The target was a carboxypeptidase-like regulatory domain-containing protein from Streptomycetaceae, and the binder was a 125-residue nanobody. The site lay mostly on the target's strands and adjoining loops, where hydrophobic side chains and accessible backbone sat among charged groups.

Target sequence: MHVNPPKHWGKYAGTVLGADDAGGTAPLAGATVRLDAKTSSHTLTTAEDGTFALWLDARDAPLTVTVTKDGYQPATAKVKIEKGETTIGDFTLKKAP

Starting nanobody: EVQLVESGGGLVEAGGSLRLSCVASGLTSDIQRMAWFRQVPGQEREFVSHIRVSGGSTYYADSVKGRFTISRDNAKNAMYLQMNELKPDDTAVYYCAADKYQPGRSIRASNYDFWGQGTQVTVSS

Modelled complex:
Amino acid sequence: MHVNPPKHWGKYAGTVLGADDAGGTAPLAGATVRLDAKTSSHTLTTAEDGTFALWLDARDAPLTVTVTKDGYQPATAKVKIEKGETTIGDFTLKKAP
Amino acid sequence: EVQLVESGGGLVEAGGSLRLSCVASGLTSDIQRMAWFRQVPGQEREFVSHIRVSGGSTYYADSVKGRFTISRDNAKNAMYLQMNELKPDDTAVYYCAADKYQPGRSIRASNYDFWGQGTQVTVSS
């Protein structure tokens, strides 16, 4: 695929997995990925394979990333985005007690 | 020392399949990501796919998603790339790489500390 984003933009992408109590993992569809940047906020929903992706202005980094799903403990990360790069945000959510 | 050895490359007709293997030795516990890259002479190494050692999450370049499947066998310290529906544009030297994962690291080749010597894949029409 040939994509020409704005010059200052980078891609943030990754996969969300859900962990079970037996140590297994599986893709977690329908999880919410909230990206809070310096001047903007974005909300994504993971696909059937647990993936998400967004192109965004790297100058608006760092991002605070919050991943949630009903029945799972939330996860958060602080992420720097660089222009012209794909930055990976892989998360494994543990089930809520 | 970490050593990565690729195998399984070869000549295949367009539309065909190949399975690449990467056998690792000397992996330390802080190495948490393995990947496949490919390179055509005169071009930079191109990210193909990665897999997390722990948890097994995967990510694919758009150009191969749906056609290639990365997998790992923890008992053998091996990583595989099943390549289906091969196209002439997939022709390249394929490299296995390993990296200490940190949240927010990119797919950029310069983040990877350990590399194999490569295996040639040639796809003919």
């Amino acid at each position: 695929m040939h994509v020409n984003p704005p010059k200052h933009w980078g891609k943030y992408a990754g996969t969300v997995l859900g962990a079970d109590d037996a140590g297994g993992t599986a893709p977690l569809a329908g999880a919410t990925v909230r990206l809070d940047a310096k001047t903007s906020s974005h909300t994504l929903t993971t696909a059937e394979d647990g993936t998400f992706a967004l192109w965004l202005d790297a100058r608006d980094a760092p991002l605070t990333v919050t991943v949630t799903k009903d029945g799972y403990q939330p996860a958060t990360a602080k992420v720097k985005i660089e222009k012209g790069e794909t930055t990976i945000g892989d998360f494994t959510l543990k089930k809520a007690p | 020392e970490v050593q990565l050895v690729e195998s399984g490359g070869g000549l295949v007709e367009a539309g065909g399949s190949l399975r690449l293997s990467c056998v690792a030795s000397g992996l330390t516990s802080d190495i948490q990501r393995m990947a496949w890259f490919r390179q055509v002479p005169g071009q930079e190494r191109e990210f193909v796919s990665h897999i997390r050692v722990s948890g097994g999450s995967t990510y694919y370049a758009d150009s191969v998603k749906g056609r290639f499947t990365i997998s790992r066998d923890n008992a053998k310290n091996a990583m595989y790339l099943q390549m289906n529906e091969l196209k002439p544009d997939d022709t390249a030297v394929y490299y296995c790489a390993a990296d200490k994962y940190q949240p927010g690291r990119s797919i950029r080749a310069s983040n990877y500390d350990f590399w194999g010597q490569g295996t040639q894949v040639t796809v003919s029409s």

Numbering runs sequentially along each chain, without an antibody scheme. All structures and outcomes here came from computation, and no affinity was measured.

At the start, the binder's CDR2 lay against target A13, T15, L17, I88 and D90. CDR3 paired its backbone with target T86 and I88 and reached E85, while framework residues D62 and K65 formed salt bridges with target K11 and D49. Each candidate was made from the best design so far, the incumbent, and compared with it. Edits always name binder residues.

## Candidate 1: R52P, I107V

In CDR2, R52 only grazed target D90. In CDR3, I107 packed against target T86 and I88 and shared a backbone hydrogen bond with T86. The pair gave a predicted loss and was dropped. No reliable pose emerged. Proline may have distorted CDR2, or the shorter valine may have covered the target less well.

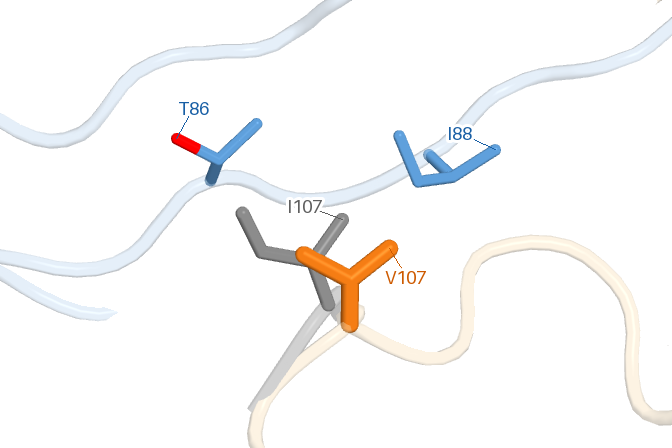
I107V, with the variant laid onto the earlier pose near target T86 and I88; the old side chain is gray, the new one orange and the target's residues blue. Only one of the repeated predictions is pictured each time, with dashes for its possible hydrogen bonds; the text counts only contacts that most of the models share.

## Candidate 2: G55A

G55 in CDR2 made a backbone hydrogen bond to target T25. Adding a methyl group left the score essentially level, so the incumbent stayed. A55 merely brushed target L17, T25 and T92, while binder R108 gained a salt bridge to target E82. The small side chain seemed tolerated here.

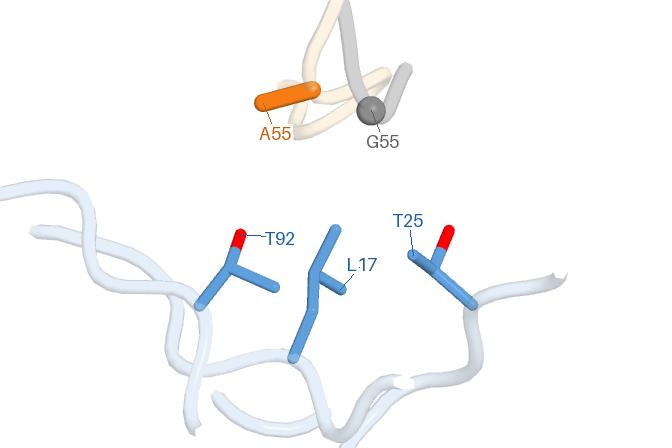
G55A beside target L17, T25 and T92.

## Candidate 3: Q32D, S57N, K100T, G104D

Q32 in CDR1 and K100 in CDR3 had no lasting target contacts. S57 in CDR2 packed on target T15 and L17 and hydrogen-bonded to D90, and G104 in CDR3 paired with the backbone of target I88. The result was a large predicted gain, and all four edits were carried forward.

N57 hydrogen-bonded to the backbone of target T15 and F91 and packed on L17 and D90. An amide can both donate and accept hydrogen bonds, which plausibly suited this gap between strands. D104 lightly touched target K80 and T87, binder R105 lost its backbone bond to target I88, and D32 and T100 stayed clear. No single edit could be credited.

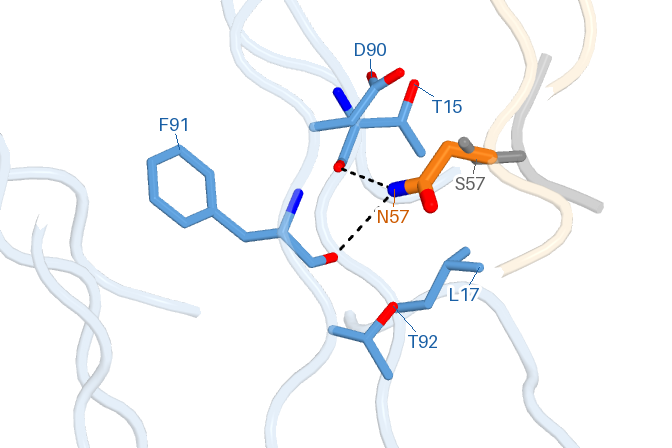
S57N among target T15, L17, D90, F91 and T92.

## Candidate 4: R52H, S106L

R52 now packed against target D90 and formed a salt bridge with it, while S106 in CDR3 touched and hydrogen-bonded to target E85. The calculation strongly disfavored this candidate, and it was discarded. Its pose was too uncertain to read. Histidine is shorter than arginine and mostly neutral, and leucine has no hydroxyl, so either could have cost a contact with an acidic partner.

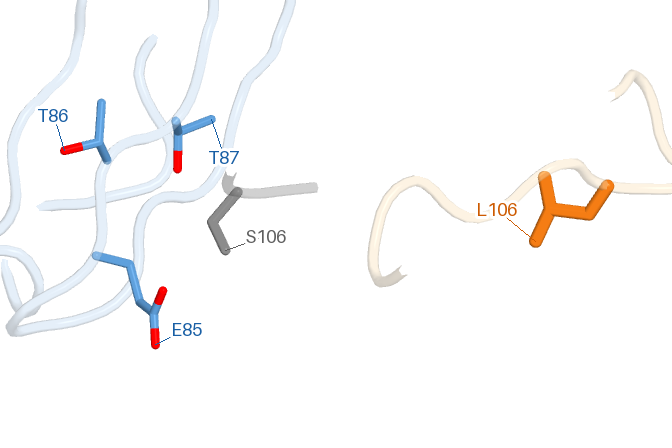
S106L, with the variant laid onto the earlier pose near target T86, T87 and E85.

## Candidate 5: T58V, R108K

T58 in CDR2 bonded to target T15 through its backbone, and R108 in CDR3 formed a salt bridge with target E85. The candidate was superior by the score and became the incumbent.

V58 kept the backbone bond. K108 still packed on target E85 but took its salt bridge to E82, and binder S106 likewise switched from E85 to E82. Binder Y59 lost its packing on target T86. A better fit to the acidic loop was a possible explanation, though the edits were not separated.

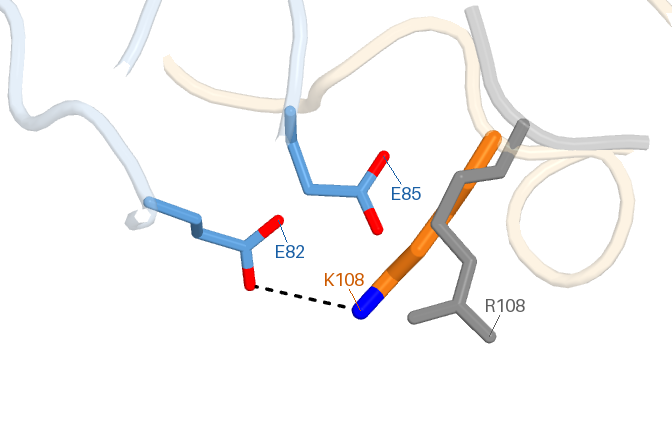
R108K near target E82 and E85.

## Candidate 6: V53W

V53 sat in CDR2 without a persistent target contact. Tryptophan made no appreciable difference to predicted binding and was not kept. It found no partner either, suggesting that bulk offered little at a position out of the target's reach.

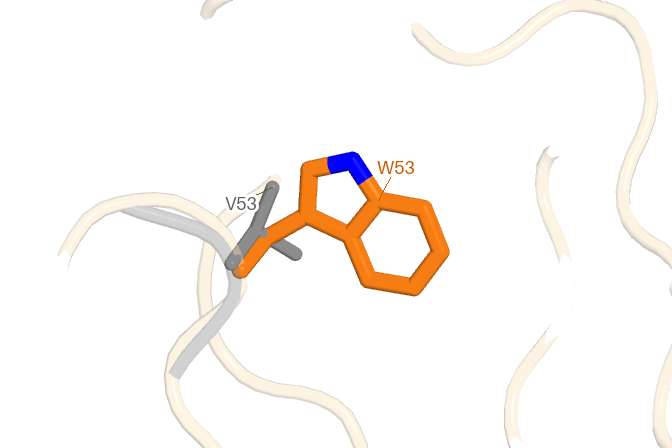
V53W, with no target residue close enough to be drawn.

## Candidate 7: Y59N, Y101F, R105H, I107E

Y59 in CDR2 packed on target A13, G14 and I88. In CDR3, Y101 hydrogen-bonded to the backbone of target I88 and D90, R105 skimmed T87, and I107 lay against T86 and I88. A large predicted loss left the incumbent in place.

The complex could not be modelled with confidence. Losing the ring at 59, removing the hydroxyl at 101 and putting a charge against hydrophobic target I88 were all plausible causes.

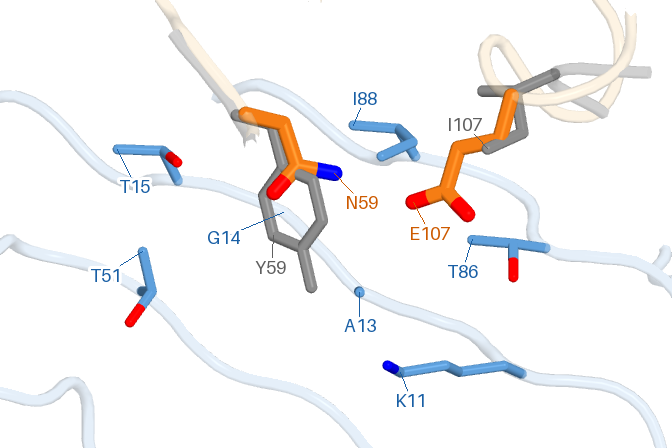
Y59N and I107E, with the variant laid onto the earlier pose near target A13, G14, T86 and I88.

## Candidate 8: Y59D, D104L, R105I, K108R

Y59 covered target A13, G14 and I88. D104 rested on target K80, R105 was marginally in touch with T87, and K108 paired with E82. This set was predicted to diminish binding sharply and was rejected. With no dependable pose, the cause remained open, although aspartate seemed a poor substitute for a ring on a nonpolar patch.

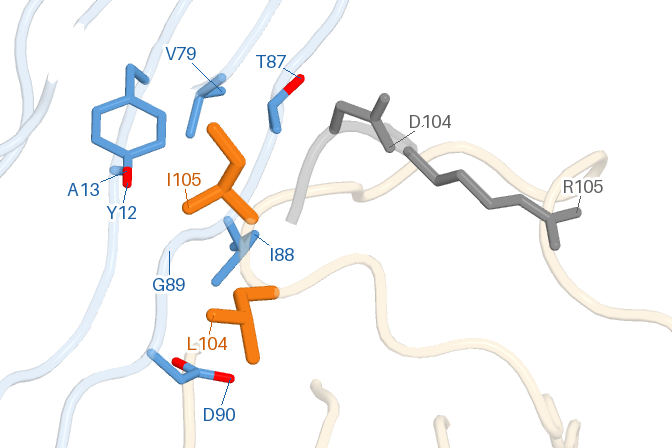
D104L and R105I, with the variant laid onto the earlier pose near target V79, T87, I88 and D90.

## Candidate 9: G55A, Y112F

G55 now just grazed target L17 and T25, and Y112 in CDR3 made no stable target contact. The candidate was inferior by the score, and neither edit was retained.

A55 made a backbone hydrogen bond to target T25, but binder Y101 lost its bonds to target I88 and D90, and binder D104 left target K80. Since G55A alone had been neutral, Y112F may have unsettled CDR3, though that earlier test used a different incumbent.

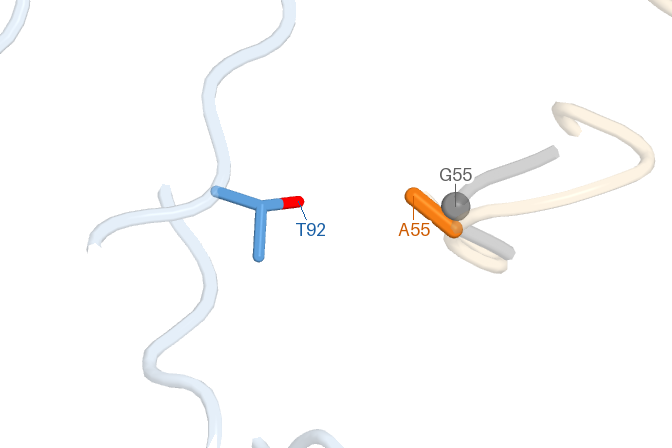
G55A near target T92.

## Candidate 10: R52N, N57S, D104G, K108R

R52 held a salt bridge to target D90, N57 bonded to the backbone of T15 and F91, D104 touched K80, and K108 paired with E82. Three edits restored starting residues. The candidate was far inferior by the score and was set aside.

N52 and S57 both hydrogen-bonded to target D90, G104 regained the I88 backbone, and R108 returned to E85. Binder H50, K65 and Y101 lost links to target D90, D49 and I88, respectively. The recovered contacts apparently could not replace those given up.

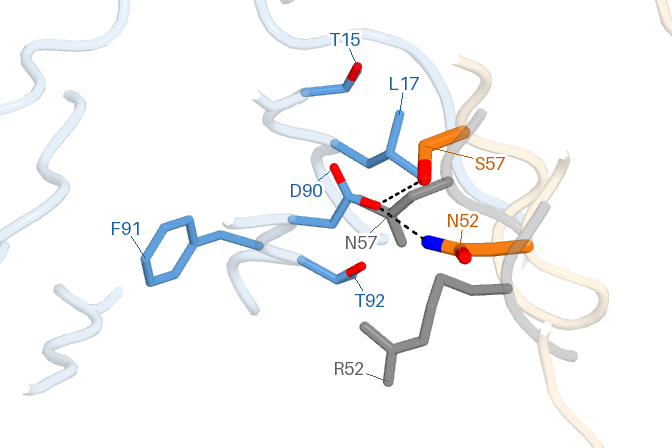
N57S and R52N near target T15, L17, D90, F91 and T92.

## Candidate 11: Y101L

Y101 hydrogen-bonded to the backbone of target I88 and D90. Leucine brought a predicted loss, so tyrosine stayed. L101 made no lasting contact, and binder D104 and S106 lost their hold on target K80 and E82. This single edit suggested that the tyrosine both anchored to the target strand and positioned the rest of CDR3.

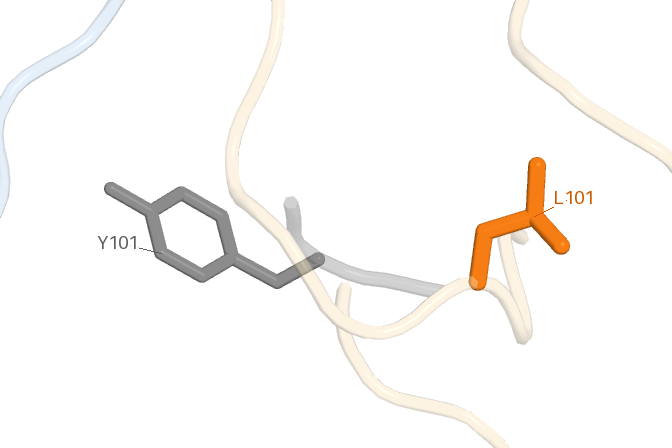
Y101L, with the old binder laid onto the new pose and no target residue close enough to be drawn.

## Candidate 12: N57R, D104G, S106K, K108R

N57 linked the backbone of target T15 and F91, D104 lay on K80, and S106 and K108 both engaged E82. The combination was heavily disfavored by the calculation and went no further.

R57 kept the bond to target F91 but only packed on T15. K106 reached target K80, E82, E85 and T87, G104 bonded to I88, and R108 paired with E85. Meanwhile, binder H50 and R52 lost contacts with target D90, and V58 lost its bond to T15. The long side chains may have gained their contacts at the expense of CDR2's seating.

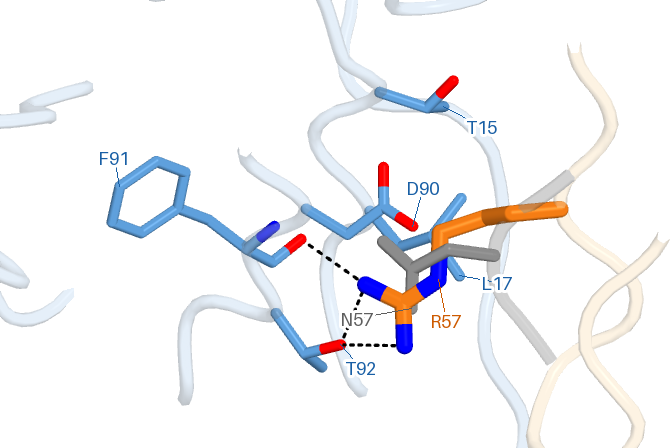
N57R among target T15, L17, D90, F91 and T92.

## Candidate 13: N57S, D104G, S106A, K108R

These edits again replaced N57 at the backbone of target T15 and F91, D104 at K80, and S106 and K108 at E82. Predicted binding fell steeply, and the incumbent stood. No trustworthy pose was available, but the result echoed candidate 10, which shared the three reversions.

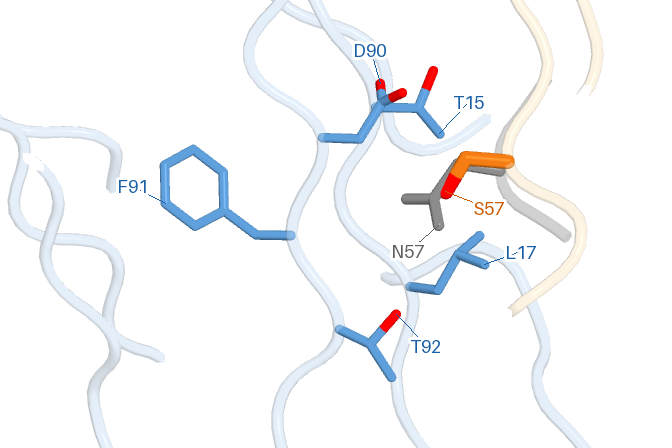
N57S near target T15, L17, D90, F91 and T92.

## Candidate 14: D104S

D104 packed on target K80 without a salt bridge. Serine was predicted to boost binding and was adopted. S104 kept that packing and added a hydrogen bond to the K80 backbone. A small hydroxyl probably suited this spot better than a carboxylate, despite the lysine's positive charge.

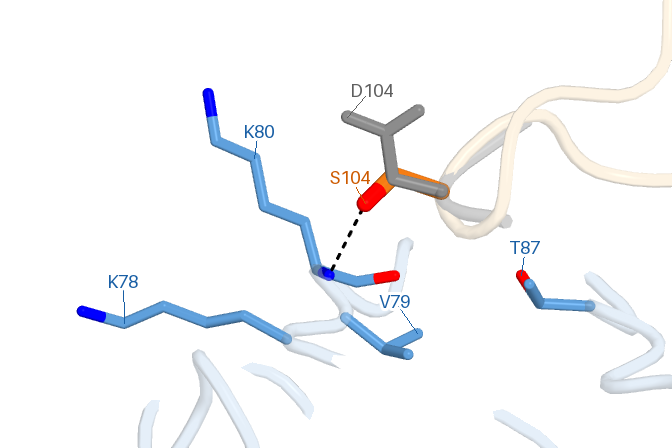
D104S beside target K78, V79, K80 and T87.

## Candidate 15: D30S, V58T, P103Y, S104G

D30 in CDR1 had no regular target partner, and V58 bonded through its backbone to target T15. In CDR3, P103 brushed target K78, V79, T87 and I88, and S104 held K80. The edits produced a large predicted loss and were abandoned.

S30 and Y103 made no lasting contact, while T58 and G104 only skimmed target T15 and I88. Binder Y101 lost its bonds to target I88 and D90. Removing proline and introducing glycine may have loosened CDR3.

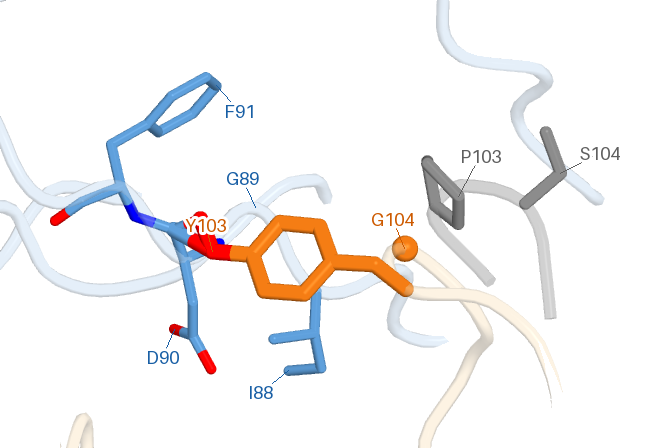
S104G and P103Y, with the old binder laid onto the new pose near target I88, G89, D90 and F91.

## Candidate 16: G55T

G55 lay in faint contact with target L17, T25 and T92. Threonine was favored by the calculation and was kept. Its own contacts remained just as faint, but binder N57 gained hydrogen bonds to target T15 and T92, and binder H50 packed on target D90. The branched side chain may have steadied CDR2 in a way that alanine had not.

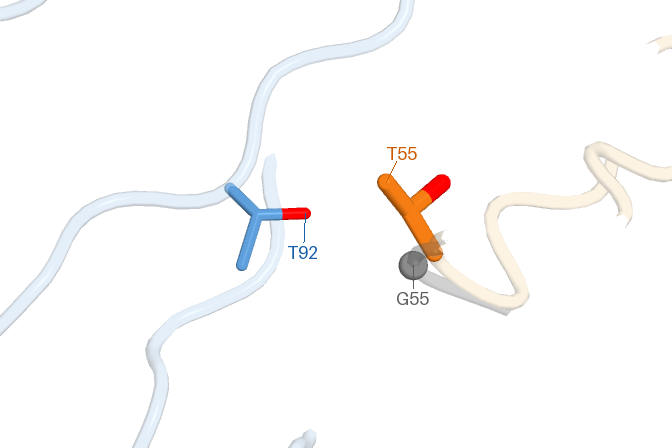
G55T near target T92.

## What the predictions favor

Candidate 16 was the best design overall, far superior to the start by the score and with a confidently modelled interface. It carried Q32D, G55T, S57N, T58V, K100T, G104S and R108K.

Final nanobody: EVQLVESGGGLVEAGGSLRLSCVASGLTSDIDRMAWFRQVPGQEREFVSHIRVSTGNVYYADSVKGRFTISRDNAKNAMYLQMNELKPDDTAVYYCAADTYQPSRSIKASNYDFWGQGTQVTVSS

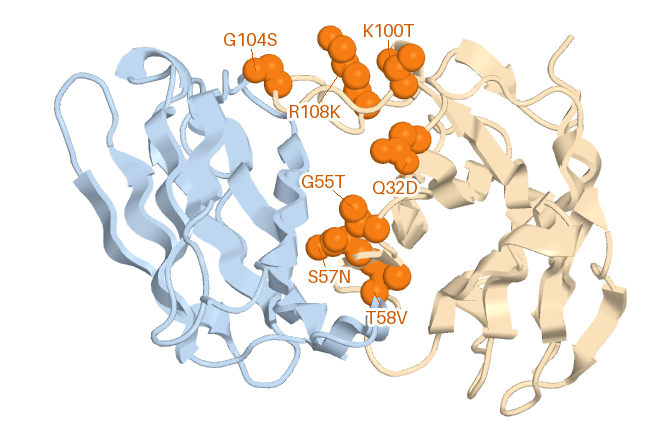
The final complex, with the target pale blue, the binder pale orange and side chains that differ from the start as orange spheres.

The predictions favored polar side chains able to reach the target's backbone: tyrosine at binder position 101 for target I88 and D90, serine at 104 for K80, and asparagine at 57 for T15 and F91, with threonine nearby at 55. Single edits supported the choices at 55, 101 and 104, while the rest relied on contacts and combined edits.

In the favored design, binder H50 and R52 met target D90, S106 and K108 met E82, and K65 met D49. The ring of binder Y59 and the hydrophobic I107 covered target I88 and its neighbors, and V58 and I107 supplied backbone bonds to target T15 and T86.

The calculation disfavored leucine at 101 and combinations that replaced R52 or N57, put acidic or small polar residues at 59 or 107, or restored glycine at 104. Extra bulk at 53, away from the target, brought no predicted benefit.